Substitutions in a minibinder against a Brevibacillus GAF domain protein

The starting design is a 64-residue minibinder that sets its strands and loops against a GAF domain-containing protein from Brevibacillus. Every structure and binding outcome here comes from computation, not measurement.

Target sequence: MGQRELLSSIISNTVEIMEADKGVIVLLDADRGCASFGISRQGLDQLLQGIEDGPFVRIKETGLPFVVNRESTVGERGFHPARSRTYELYLPVLDSHREVVACIILARIDRRFSEHEQHILIGMAKQVSLALDKLAMFEETKRQRQITQEMLDSVQGAYSCFLSTAERSR

Starting design: GVTYGKFNEPNAIEVYYFNGKWNVAEYEDGEKIDKKVFDTFESALKYAKELSKKTGKKVFVYFD

Predicted starting complex, target first:
Amino acid sequence: MGQRELLSSIISNTVEIMEADKGVIVLLDADRGCASFGISRQGLDQLLQGIEDGPFVRIKETGLPFVVNRESTVGERGFHPARSRTYELYLPVLDSHREVVACIILARIDRRFSEHEQHILIGMAKQVSLALDKLAMFEETKRQRQITQEMLDSVQGAYSCFLSTAERSR
Amino acid sequence: GVTYGKFNEPNAIEVYYFNGKWNVAEYEDGEKIDKKVFDTFESALKYAKELSKKTGKKVFVYFD
Repeated sequence: MGQRELLSSIISNTVEIMEADKGVIVLLDADRGCASFGISRQGLDQLLQGIEDGPFVRIKETGLPFVVNRESTVGERGFHPARSRTYELYLPVLDSHREVVACIILARIDRRFSEHEQHILIGMAKQVSLALDKLAMFEETKRQRQITQEMLDSVQGAYSCFLSTAERSR
Repeated sequence: GVTYGKFNEPNAIEVYYFNGKWNVAEYEDGEKIDKKVFDTFESALKYAKELSKKTGKKVFVYFD
């Protein structure tokens, strides 16, 4: 399973389990690997453009989950004019060194996240961290196999060159 | 048909609110090939359904 498929599975399952209206998972590395549910490609691009600001700074600095309570946008209201509040939960994913390596963002329109639900999400984030670690270890094993094969190919090439040189000397 | 809240198709039509307007974006092989803007959700959805019939692509509606 590749990184994109893993991230997509994580966010789809999290949104479904928590009955959120939409969600994003984003890796906080240089490549910004991400996946979403319930957000357009334009909406995801806008979120990623703002990643150096506001809530993402807070999540990286604190390593603690928090909820933003804001007025729903025109887009979030869509054809439901009675919608008024959006609750965005920002959930850090911490590695074994307590560094924030990913952020999960869940949004609910007109429905708060309870303390109990936030506690469940903290537990889920630990499982996500383990899944990300397993993927990283799998990719490292693959890379090491490639390096070993390249070394073996180089040794075999040198040996073949040696044999050809020895034969010509005669 | 129209699907709400989910996207995973490289050939699709997306309806979403952006920059004060309702947008209808057409995607082919994961790339945006056209976009039109509308003042109302109803007009955007009507156009998206028409475009869907013409192209065979699914419509995904998002509440960004």

Much of the interface surrounds the target's G38 to S40 loop and the helix that begins at R41. Binder Y62 lies along the loop, E9, E14 and Y27 gather around target R41, and Y16 and F18 meet target Q42. The binder's last residues, F63 and D64, reach target K22, while its Y4, Y17, W22 and F41 cover a second patch formed by target V74, G75, G78 and F79. Each step alters the working design, the best variant up to that point.

Step 1, D64->E, lengthens the binder's terminal residue, which hydrogen-bonds to target S40 and, through its backbone, to K22. Predicted binding is weaker. Glutamate keeps these bonds and adds packing on target I39 and S40, but binder F63 loses its bond to K22 and Y4 leaves target F79. The extra methylene may displace the tail.

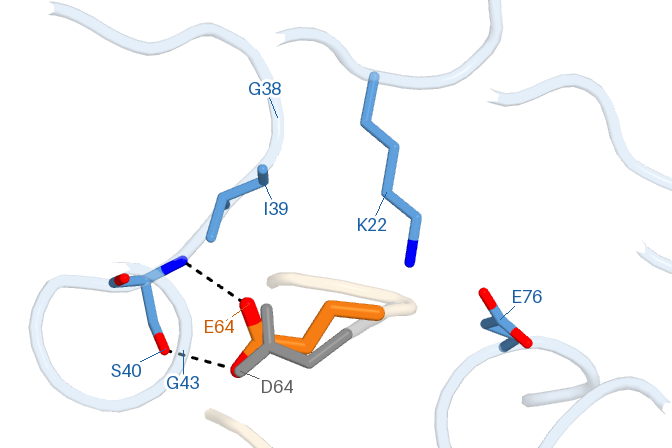
D64->E, with the old side chain gray, the new one orange and target residues, including K22, I39 and S40, blue. Throughout, dashed lines are the polar contacts of just the one model drawn; the discussion ignores those that don't recur across predictions.

Step 2, Y27->F, removes the hydroxyl from a third-strand residue resting against target R41. The prediction is essentially unchanged, and tyrosine stays. Phenylalanine still meets R41, suggesting that the ring matters more than the hydroxyl.

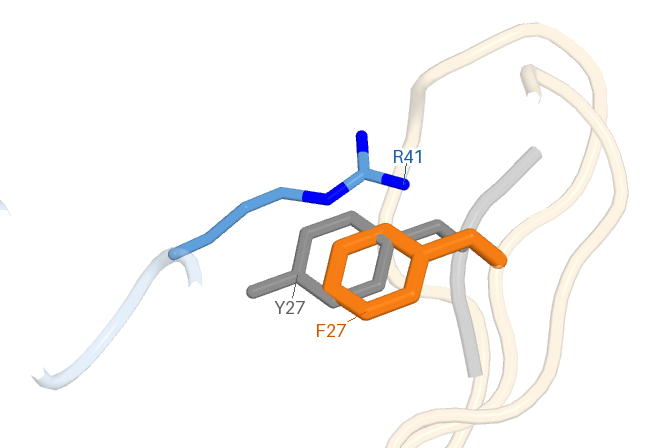
Y27->F beside target R41.

Step 3, Y27->V, replaces the same ring on target R41 with a small branched side chain. The variant comes out behind in the prediction. Valine makes no lasting target contact; although it suits a strand, it is probably too short to reach the arginine.

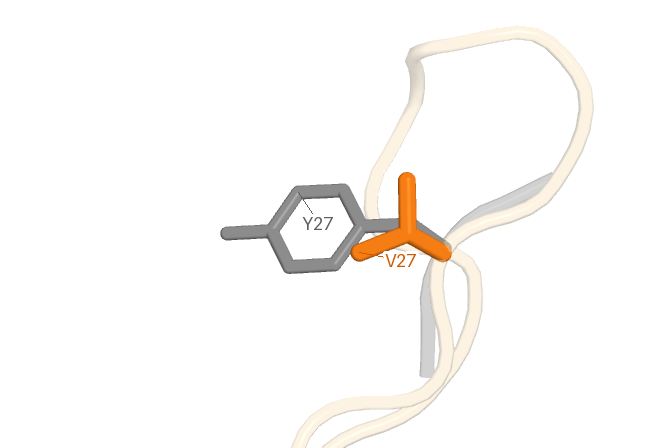
Y27->V, with the old binder superimposed on the new pose and no target residue near enough to draw.

Step 4, D64->H, puts an imidazole on the terminal residue that bonds to target K22 and S40. Predicted binding is far weaker. The binder cannot be placed reliably, so the cause is uncertain, though lost charge and added bulk are both plausible.

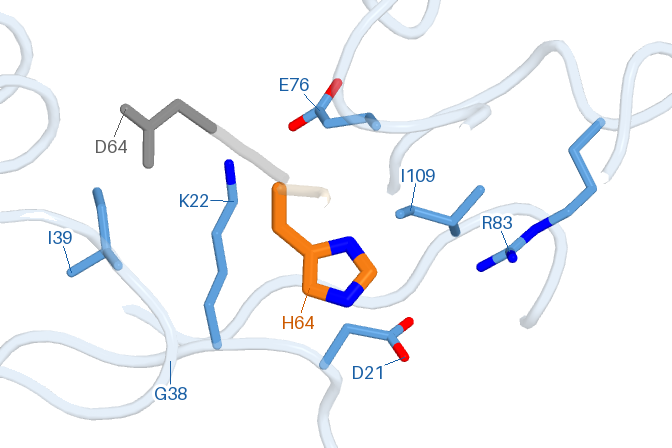
D64->H among target residues including D21, K22, E76 and R83.

Step 5, F18->E, changes a second-strand ring that lies against target Q42 and Q46. The variant is predicted to bind much more weakly. No dependable arrangement emerges to explain this, but a carboxylate may be costly to bury against these neutral glutamines.

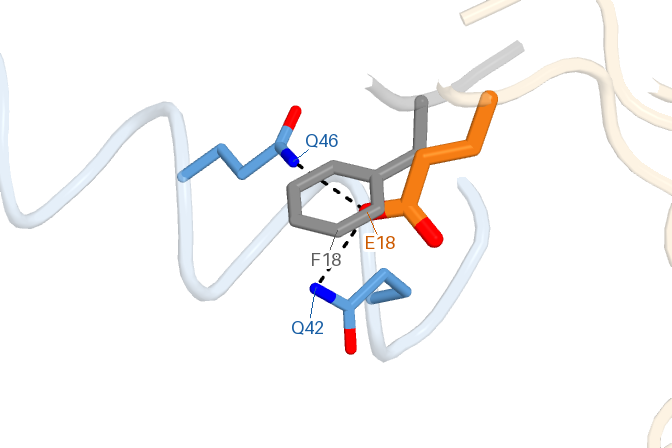
F18->E with target Q42 and Q46.

Step 6, E14->W, replaces a second-strand glutamate that forms a salt bridge with target R41 and hydrogen-bonds to its backbone. This design falls far behind in the prediction, and its placement is uncertain. Tryptophan lacks the carboxylate that makes both interactions, and may also crowd the site.

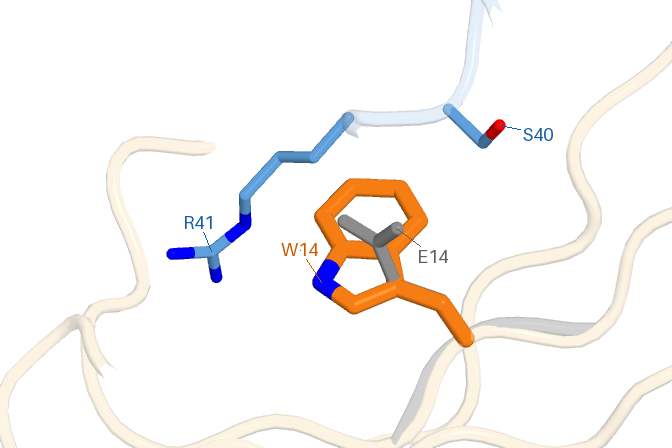
E14->W superimposed on the earlier design's pose, with target S40 and R41.

Step 7, D64->N, turns the acid that bonds to target S40 into an amide of similar size. Predicted binding is much weaker, with no trustworthy model of the complex. Because the shape hardly changes, the result suggests that negative charge is important here.

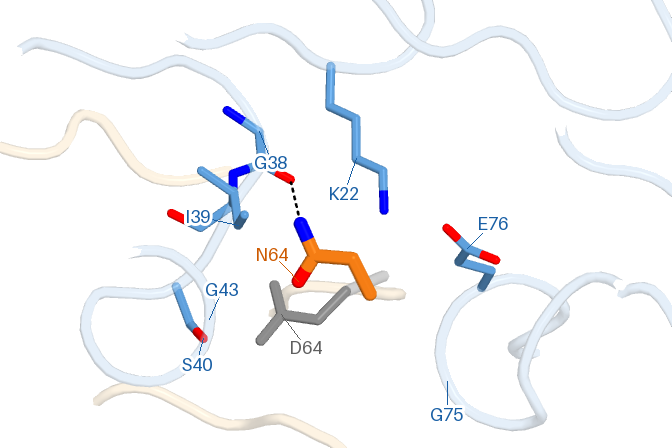
D64->N with target residues including K22, S40 and G43.

Step 8, Y62->W, enlarges the fifth-strand ring lying along target G38, I39 and S40. The variant is predicted to bind more weakly. Tryptophan touches the same residues, so the contacts do not explain the difference.

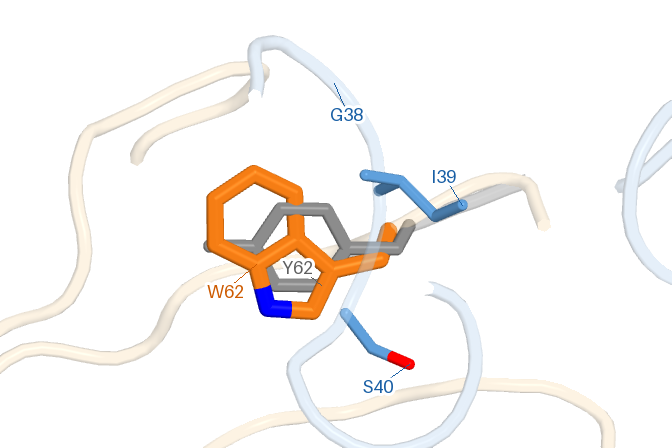
Y62->W beside target G38, I39 and S40.

Step 9, E14->Q, neutralizes the residue that engages both the side chain and the backbone of target R41. It comes out behind in the prediction. Glutamine retains the bond to the backbone but cannot form the salt bridge, which is the likely cost. Binder E9 also loses its bond to R41, and W22 its contact with target G75.

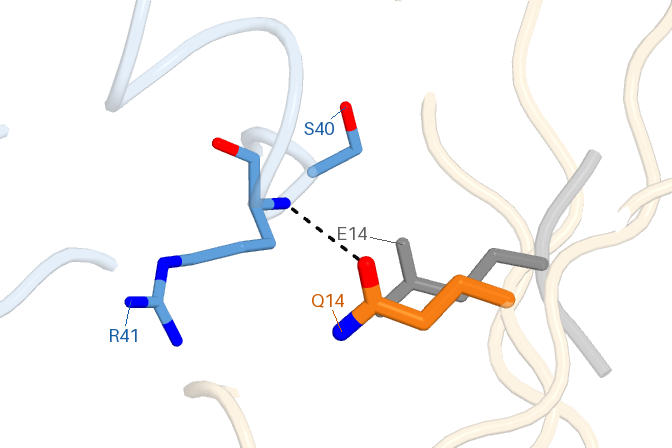
E14->Q with target S40 and R41.

Step 10, Y16->S, shrinks a second-strand residue covering target S40 and Q42. Predicted binding is weaker, and the starting sequence remains the working design. Serine only grazes those residues, and binder W22 separates from target G75 and G78. The lost packing apparently outweighs a new hydrogen bond from binder N8 to target S36.

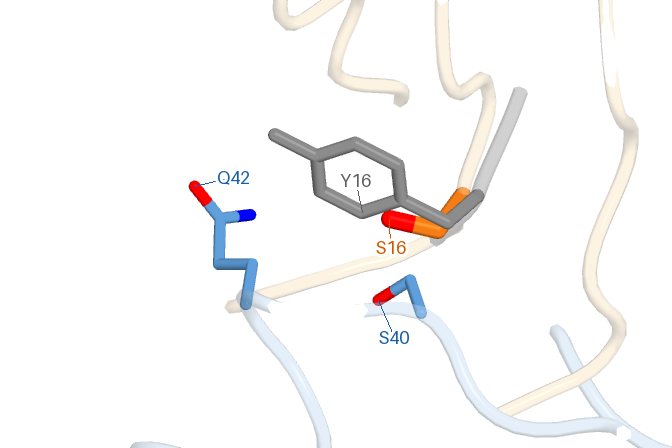
Y16->S with target S40 and Q42.

Step 11, G30->D, adds an acidic side chain to a loop position in marginal contact with target R41. The variant comes out ahead in the prediction and becomes the working design. Aspartate forms salt bridges with target R4 and R41, so charge pairing probably accounts for the gain. Elsewhere, binder N8 bonds to target S36 and the D64 backbone to target T73, while W22 loses target G75.

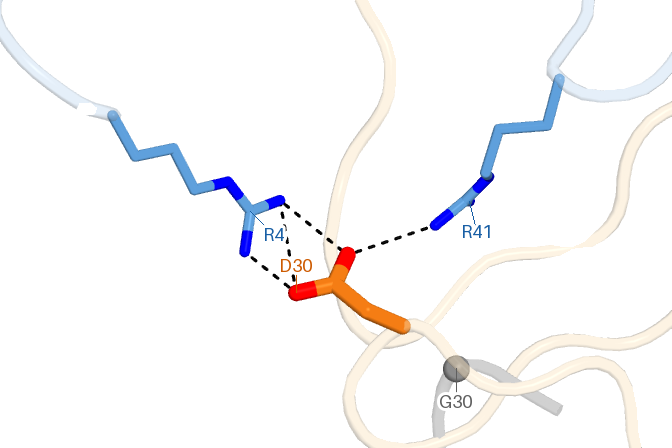
G30->D with target R4 and R41.

Step 12, Y27->D, puts another acid in place of the ring that rests on target R41. Predicted binding is far weaker than for the working design. Aspartate finds no stable partner, and binder E9 and E14 lose hydrogen bonds to R41. Together with the phenylalanine and valine results, this suggests that the position needs an aromatic face; an extra acid may also repel those already nearby.

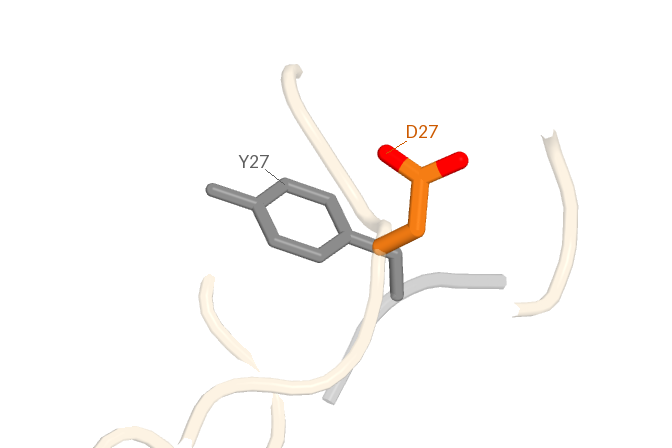
Y27->D, with the old binder overlaid on the new pose and no target residue close enough to show.

Step 13, K6->G, removes the side chain of a loop residue whose backbone hydrogen-bonds to that of target G38. This variant is predicted to bind more tightly, and G6 is carried forward with D30. The backbone bond persists, while binder F7 gains packing on target S12 and S36. Glycine's flexibility may let the loop settle closer, although some contacts disappear, including the bridge from D30 to target R4.

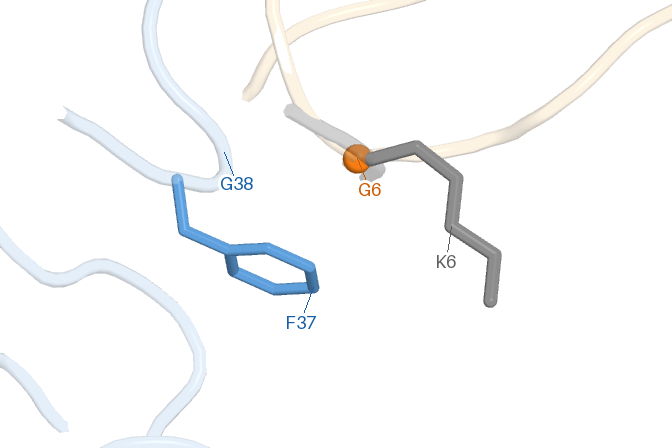
K6->G beside target F37 and G38.

Step 14, K32->R, exchanges basic residues at a fourth-strand position that just brushes target Q42. Predicted binding is about the same, so lysine is retained. Arginine is equally peripheral, and the contact shifts elsewhere appear to have little net effect.

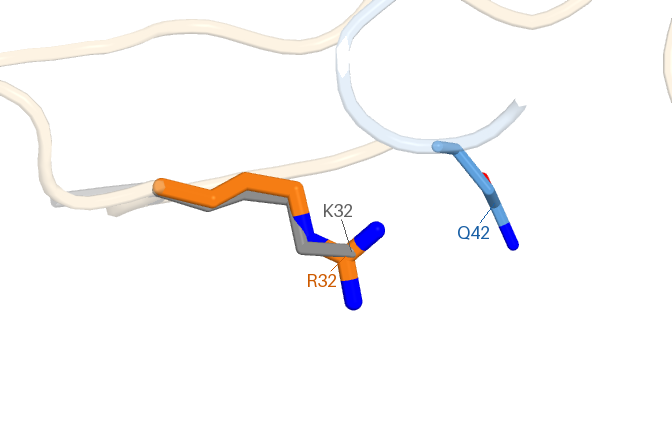
K32->R near target Q42.

Step 15, Y62->R, replaces the ring along target G38 to S40 with a flexible, charged chain. The design comes out far behind in the prediction and has no well-defined position on the target. Given the milder loss with tryptophan, the target loop seems to prefer a flat ring of about tyrosine's size.

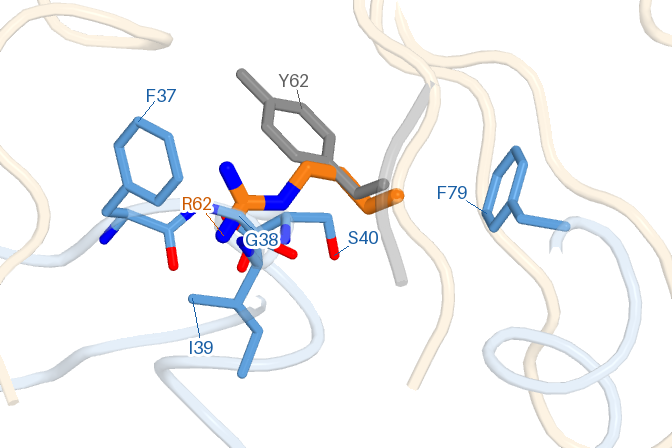
Y62->R overlaid on the earlier design's pose, with target F37 to S40 and F79.

Step 16, N8->H, alters a loop residue that hydrogen-bonds to target S36 and the I39 backbone and leans on R41. Predicted binding is stronger, and H8 joins the working design. Histidine keeps the I39 and R41 contacts without the S36 bond, and binder E14 regains packing on R41. The ring may fit better beside the arginine, but the contacts give no clear explanation.

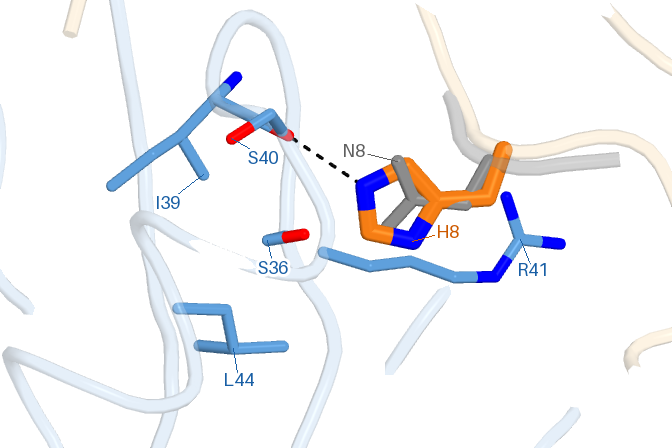
N8->H with target residues including S36, I39 and R41.

Step 17, D64->L, puts a hydrophobic side chain on the terminal residue, which now hydrogen-bonds to target S40, G43 and T73. The variant is predicted to bind far more weakly. Leucine instead lies against target D21, K22, E76 and I109. The lost bonds suggest that aspartate anchors the tail at the start of the target helix, where exposed backbone amides generally favor a negative charge.

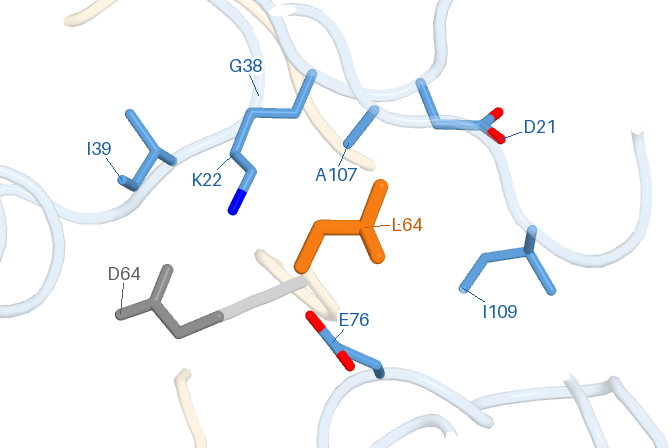
D64->L among target residues including D21, K22, E76 and I109.

Step 18, F7->P, changes a loop residue touching target S12 and F37. The two designs are roughly level in the prediction, and phenylalanine stays. Proline keeps only the F37 contact, but new bonds from binder H8 to target S36 and the R41 backbone, and a restored bridge from D30 to target R4, may compensate.

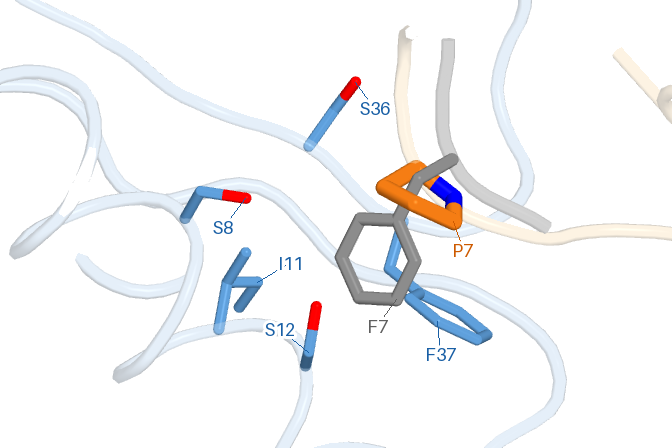
F7->P with target residues including S12, S36 and F37.

Step 19, F18->K, introduces a positive charge at the strand position now resting on target Q42. Predicted binding hardly changes, and the substitution is not adopted. Lysine still contacts Q42, probably through its methylene chain. The contrast with glutamate, although tested in a different background, suggests that avoiding an acid matters more here than keeping a ring.

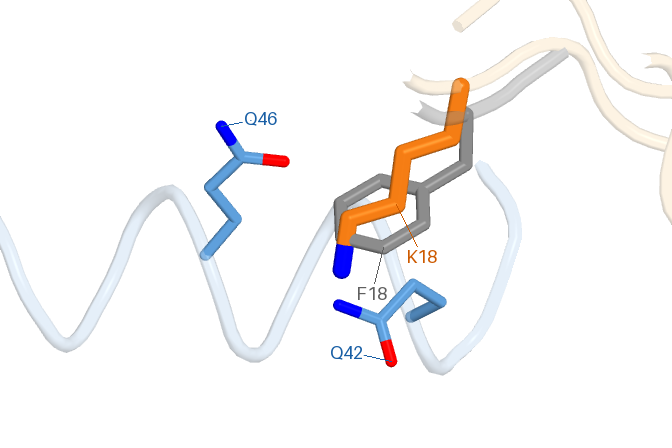
F18->K beside target Q42 and Q46.

The best design overall carries K6->G/N8->H/G30->D. Its interface is modelled with confidence, and it is predicted to bind far more tightly than the start.

Final design: GVTYGGFHEPNAIEVYYFNGKWNVAEYEDDEKIDKKVFDTFESALKYAKELSKKTGKKVFVYFD

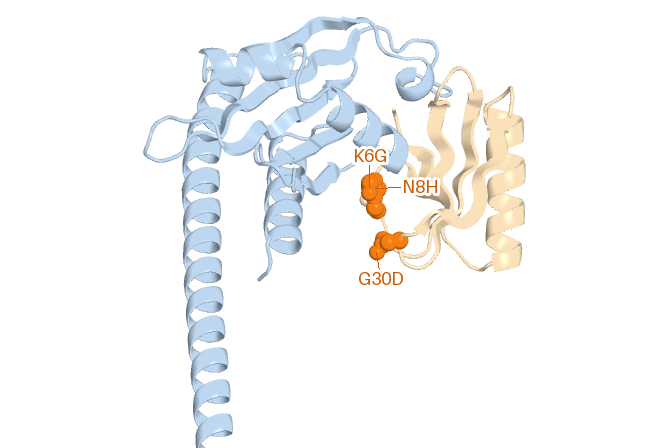
The final complex, with the target pale blue, the binder pale orange and the substitutions K6->G/N8->H/G30->D marked by orange spheres.

The predictions favor a binder that surrounds target R41 with acids at binder positions 14 and 30, an aromatic ring at 27 and histidine at 8. Along the target's G38 to S40 loop, they favor glycine at binder position 6, tyrosines at 16 and 62, and a short acid at 64 to meet S40 and the start of the helix. Binder Y4, Y17, W22 and F41 provide aromatic cover for the target patch from V74 to F79, although no substitution tests them.

There is latitude for proline at binder position 7, lysine at 18, phenylalanine at 27 and arginine at 32. The changes to avoid, according to the predictions, are removing the charge at 14 or 64, lengthening the acid at 64, losing the ring at 16, 27 or 62, enlarging it at 62, and placing an acid at 18 or 27.